The target is bacterial NADH-quinone oxidoreductase subunit C.

Target sequence: MAEEIAAGILKDKFPDSILAVSYFRGEETILVKREDIAEVCLFLRDHPELQFNYLTEVCGVDFPEREERFEVVYHLYSLKTYKRLRLKVRTEEEKPVPSVTSVWPTANWHEREVYDMFGVRFSGHPDLRRILMPEDFEKHPLRKDFPLFEESDL

Starting minibinder sequence: MSDKKYARMFEYYYSKDEKRRKVGRRLFLYYAKKLMREGLSRKEAFELVMQRMKDAAKNSKFYR

In silico complex, binder last:
Amino acid sequence: MAEEIAAGILKDKFPDSILAVSYFRGEETILVKREDIAEVCLFLRDHPELQFNYLTEVCGVDFPEREERFEVVYHLYSLKTYKRLRLKVRTEEEKPVPSVTSVWPTANWHEREVYDMFGVRFSGHPDLRRILMPEDFEKHPLRKDFPLFEESDL
Amino acid sequence: MSDKKYARMFEYYYSKDEKRRKVGRRLFLYYAKKLMREGLSRKEAFELVMQRMKDAAKNSKFYR
């Protein structure tokens, strides 16, 4: 059975920002309105019953068939409650996601990686630039339409 | 390249996700070819990049 972690509290506080809730293998996942992600994250970090004080990872996902093609997935953990939570936002190339570096400094490198791999931009990030691929690399290699190269293509 | 970049390259290279593994191999080859242009043999370049990735991964886990 799935355990509710934060959905009820978030719907009470942010009724217009919580677009969907789903459960998979006991993990709660909350689809958040893109524009509100930083405010929701701050609340989740500081709420006394939740205290999601550890950002484990920020991932990108590419759904080429969607109007809002990209999804950014946030994996949260509470060192106090030992609970996990996933947040998702949907976006497209021309619509930045508010940076959560103000909430967790570790987001700095995670957001740069998502930008590098997918091209998703993060508004308010202090230094958003490629982190793994060479600076002059023009493509985003975790997009589904990115061709894999043979050694000879280098 | 910083230790953090090499550690993340290591994670991609050995990821259970095939797309990430392919990115990891592309990054590995890119930096190995860079070393070859600087004068290393293919074997020397491959070994050096692999060693840098392994060393960085070990150090990153220590400080997590």

All structures and effects on binding described here are computed, not measured.

## Round 1: K33Y

The replacement K33Y, in the binder's second helix, is predicted to weaken binding greatly. The lysine lies against target L154 and hydrogen-bonds to its backbone, an arrangement that a rigid ring may be unable to reproduce. The variant cannot be placed reliably on the target, and the starting design remains the parent sequence.

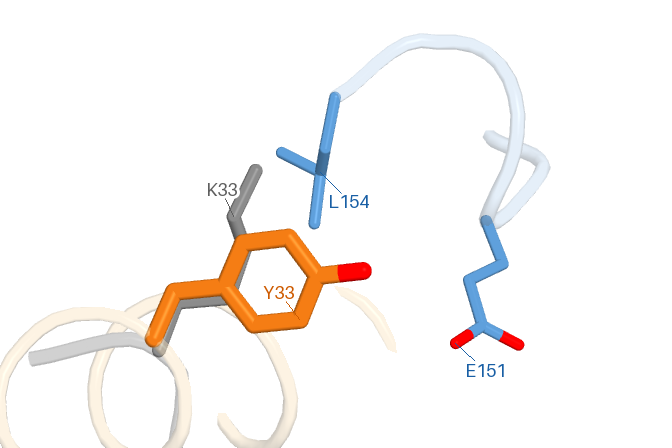
K33Y near target E151 and L154, with the old side chain in gray, the new one in orange and target residues in blue. Dashes in these pictures mark polar contacts in a single prediction; the text counts only contacts that most of the models share.

## Round 2: S2F

Predicted binding weakens with S2F in the first helix, so the serine stays. It only grazes target W109, and the variant's binding geometry is too uncertain for contacts to explain the loss.

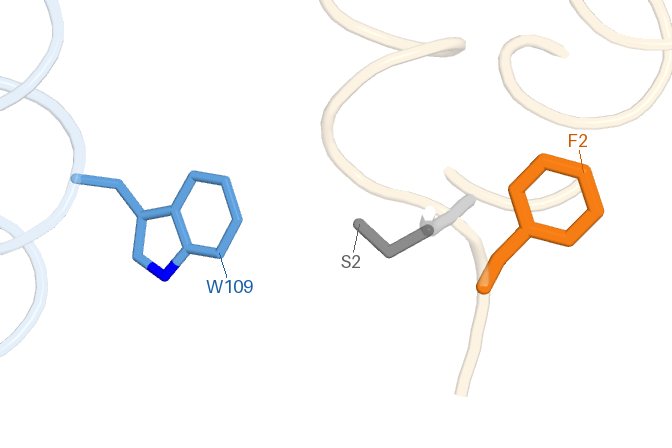
S2F beside target W109, with the variant superimposed on the parent's pose.

## Round 3: R26E

R26E, in the second helix, leaves predicted binding about the same and is not adopted. The arginine rests against target F137 and F146, whereas the glutamate finds no lasting partner. A new salt bridge between binder K22 and target E150 may offset the loss, or the arginine may contribute little to begin with.

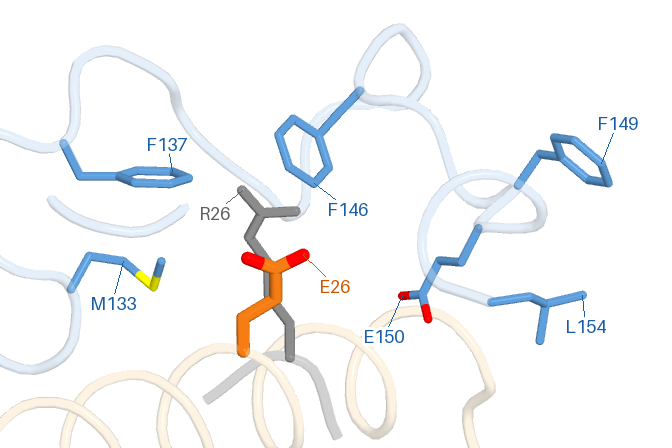
R26E with target F137, F146, E150 and their neighbors.

## Round 4: M9H

The first-helix replacement M9H is expected to weaken binding and is set aside. The methionine has no persistent contact with the target, and the variant yields no dependable model of the complex. An effect on the binder's own fold is possible, but the contacts offer no explanation.

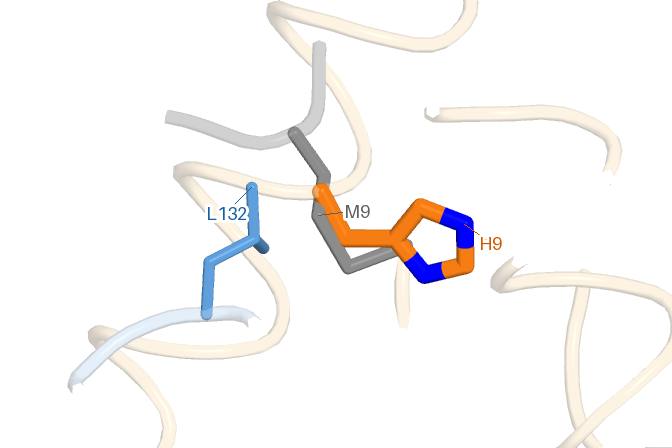
M9H shown with target L132.

## Round 5: R26F

R26F is predicted to strengthen binding greatly and enters the parent sequence. Where the arginine meets target F137 and F146, the phenylalanine nestles among M133, F137, F149, D153 and L154. This largely nonpolar patch probably suits an aromatic ring better than either charged side chain. Elsewhere, binder R8 gains contact with target W109, and binder Y30 with target L154.

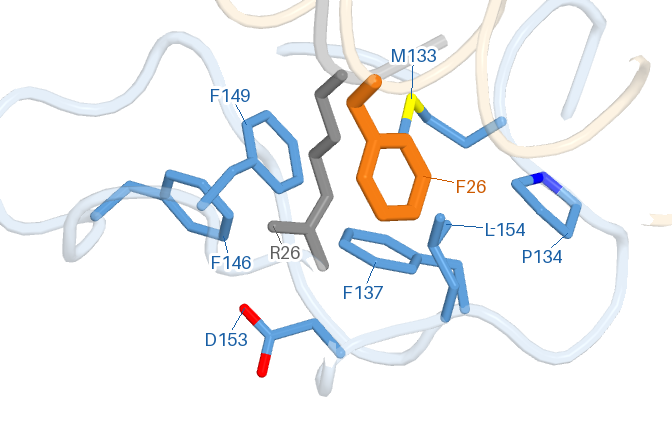
R26F among target M133, P134, F137, F146, F149, D153 and L154.

## Round 6: K4Y

Modelled binding strengthens with K4Y in the first helix, and this replacement is also carried forward. The lysine touches only target W109. The tyrosine lies against both W109 and I131 and hydrogen-bonds to target H110 and E113, suggesting that a ring with a polar tip matches this mixed surface. Nearby contacts shift too: binder M1 reaches target W109 and I131, while binder R8 leaves W109.

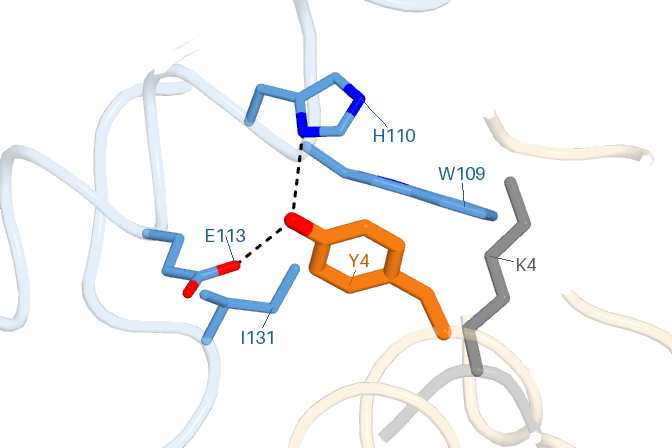
K4Y with target W109, H110, E113 and I131.

## Round 7: L27M

Little changes in predicted binding with L27M in the second helix, and the parent sequence keeps leucine. Both side chains sit against target L132 and M133, so one nonpolar residue appears able to stand in for another of similar size. The hydrogen bond from binder Y4 to target H110 disappears amid other small shifts, at no evident net cost.

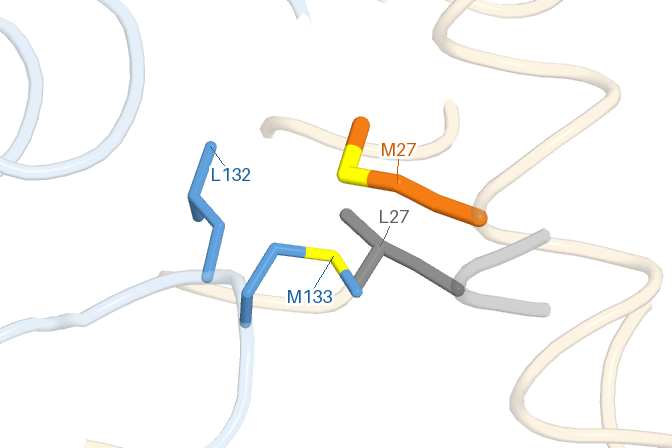
L27M next to target L132 and M133.

## Round 8: K19I

K19I, in the second helix, has no appreciable effect on computed binding and is not retained. The lysine contacts target L142 and L148 and hydrogen-bonds to the backbone of R143 and F146. Isoleucine keeps only the L142 contact, while binder F26 picks up target L148. The lysine's hydrogen bonds may bring little net benefit, perhaps because they replace similar bonds to water.

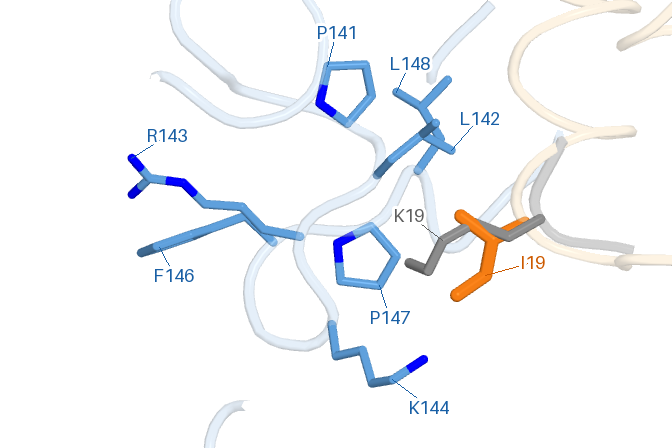
K19I beside the target loop containing L142, R143, F146 and L148.

## Round 9: K19Y

At the same position, K19Y is predicted to weaken binding, so lysine remains. The tyrosine touches target L142, K144 and L148, keeping the backbone hydrogen bond to R143 but not the one to F146. That loss alone is an unlikely cause, since isoleucine gives up both bonds without penalty. The bulkier ring may instead disturb how the binder sits, although the contacts do not settle this.

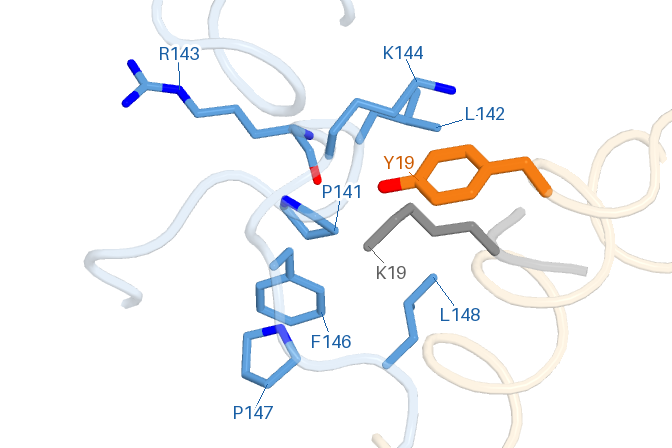
K19Y with target L142, R143, K144, F146 and L148.

## Round 10: R8K

R8K, in the first helix, weakens predicted binding and is dropped. Both residues form salt bridges with target E57 and E113 and lie against E113 and L132, so the local contacts do not account for the difference. Arginine's broad guanidinium group may engage the two carboxylates with better geometry. Farther away, binder K19 loses its hydrogen bond to the backbone of target R143.

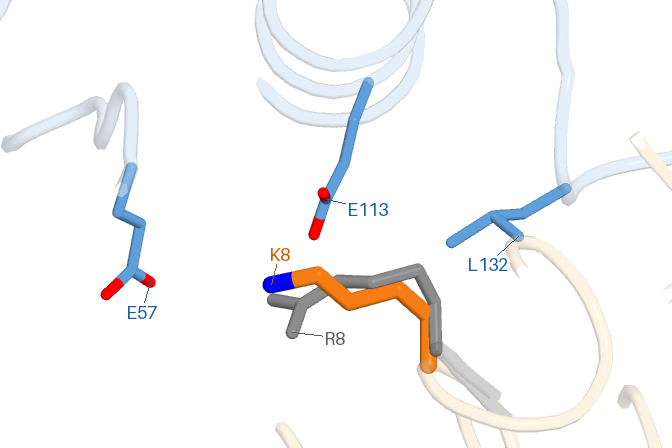
R8K alongside target E57, E113 and L132.

## Round 11: L27K

Binding is predicted to weaken sharply with L27K, leaving the parent sequence unchanged. Lysine preserves the leucine's contacts with target L132 and M133 and even adds a hydrogen bond to the L132 backbone. Because methionine is tolerated here, the likely problem is the cost of burying a charge against nonpolar side chains, which the added bond would not repay.

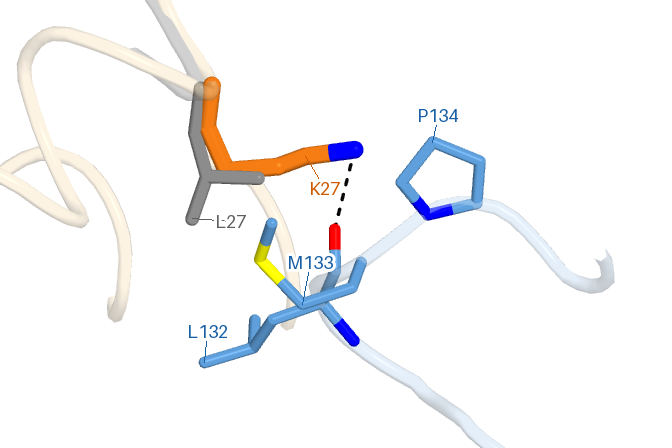
L27K near target L132, M133 and P134.

## Round 12: K22S

The second-helix replacement K22S is predicted to strengthen binding and joins the parent sequence. The lysine leans on target F149 and hydrogen-bonds to its backbone. Serine also bonds to that backbone but rests against L148, and binder K19 gains contact with target R143. A short polar side chain may fit this loop more easily and sacrifice less flexibility on binding.

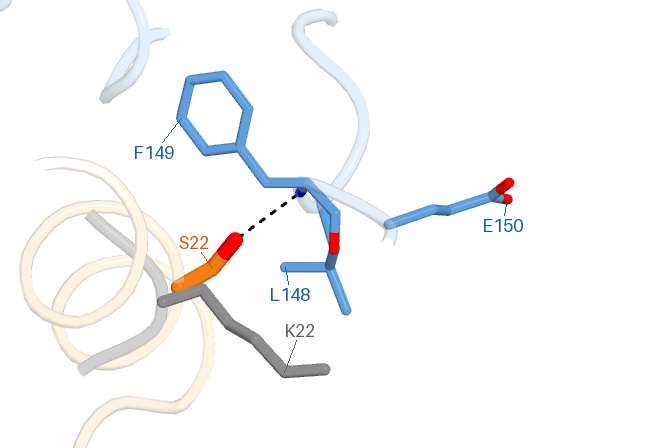
K22S with target L148, F149 and E150.

## Round 13: R25V

Computed binding is essentially unchanged by R25V in the second helix, and the replacement is not kept. Neither arginine nor valine engages the target consistently, which fits a position that contributes little to the interface.

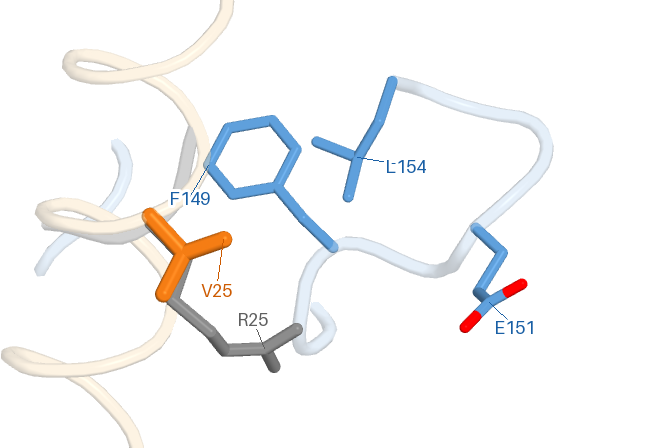
R25V shown with target F149, E151 and L154.

## Round 14: K33I

K33I is expected to weaken binding severely, and lysine is retained. An isoleucine side chain cannot supply the lysine's hydrogen bond to the backbone of target L154. The variant's placement is uncertain, but the similar result with tyrosine suggests that this position needs a long, flexible side chain ending in a charged donor.

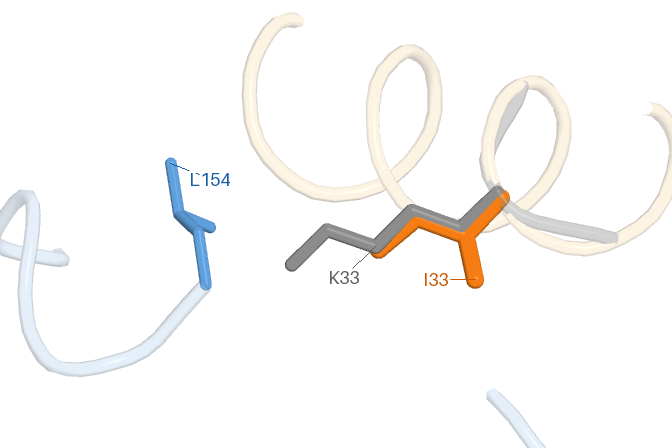
K33I near target L154, with the variant overlaid on the parent's pose.

## Round 15: Y4E

With Y4E, modelled binding weakens, so tyrosine stays in the parent sequence. Glutamate holds no stable contact, giving up the packing against target W109 and I131 and the hydrogen bonds to H110 and E113. Loss of the ring is a plausible cause, and a negative charge near target E113 may add to the cost.

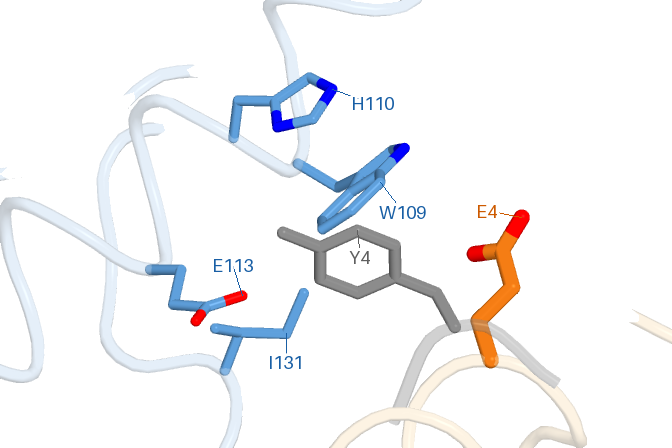
Y4E beside target W109, H110, E113 and I131.

## Round 16: F62V

F62V, in the binder's C-terminal loop, makes little difference to predicted binding and is not carried forward. The phenylalanine merely brushes target T56, and the valine has no regular partner. Binder R64 comes close to the similarly charged target R84, without an apparent net penalty.

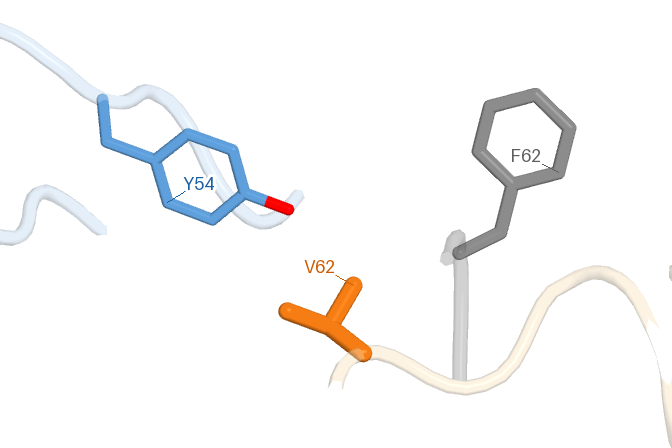
F62V near target Y54, with the parent binder superimposed on the variant's pose.

## The best design and what the predictions favor

The best design combines K4Y, K22S and R26F and is predicted to bind far more strongly than the starting design, with a confidently modelled interface.

Final sequence: MSDYKYARMFEYYYSKDEKRRSVGRFLFLYYAKKLMREGLSRKEAFELVMQRMKDAAKNSKFYR

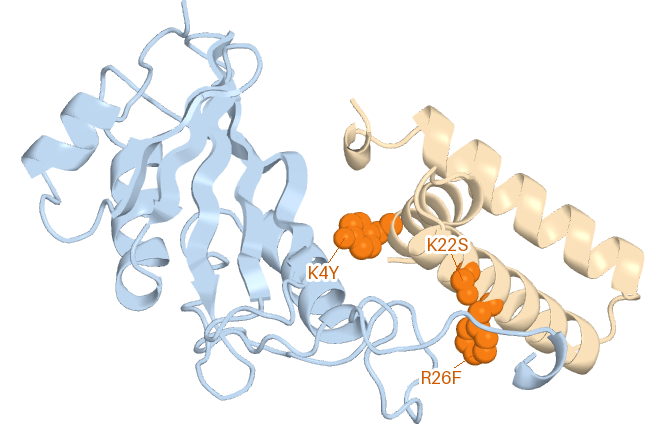
The final complex, with the target in pale blue, the binder in pale orange and the side chains from K4Y, K22S and R26F as orange spheres.

On the binder's first helix, the predictions favor tyrosine at position 4, with its ring against target W109 and I131 and hydrogen bonds to H110 and E113. At position 8, arginine is preferred to lysine for pairing with target E57 and E113. Binder Y12 also hydrogen-bonds to E113, although its importance is untested.

On the second helix, they favor phenylalanine at position 26, which in the final model lies against target M133, P134, F149 and L154, and a nonpolar leucine or methionine at 27 against target L132 and M133. A small serine at 22 and a lysine at 33 supply hydrogen bonds to the target backbone at F149 and L154, respectively. Position 19 accepts lysine or isoleucine, while positions 25 and 62 tolerate valine.

The predictions most strongly disfavor lysine at binder position 27 and tyrosine or isoleucine at 33. They also argue against glutamate at 4, tyrosine at 19, phenylalanine at 2 and histidine at 9, the last two suggesting that a position with little target contact is not necessarily free to vary.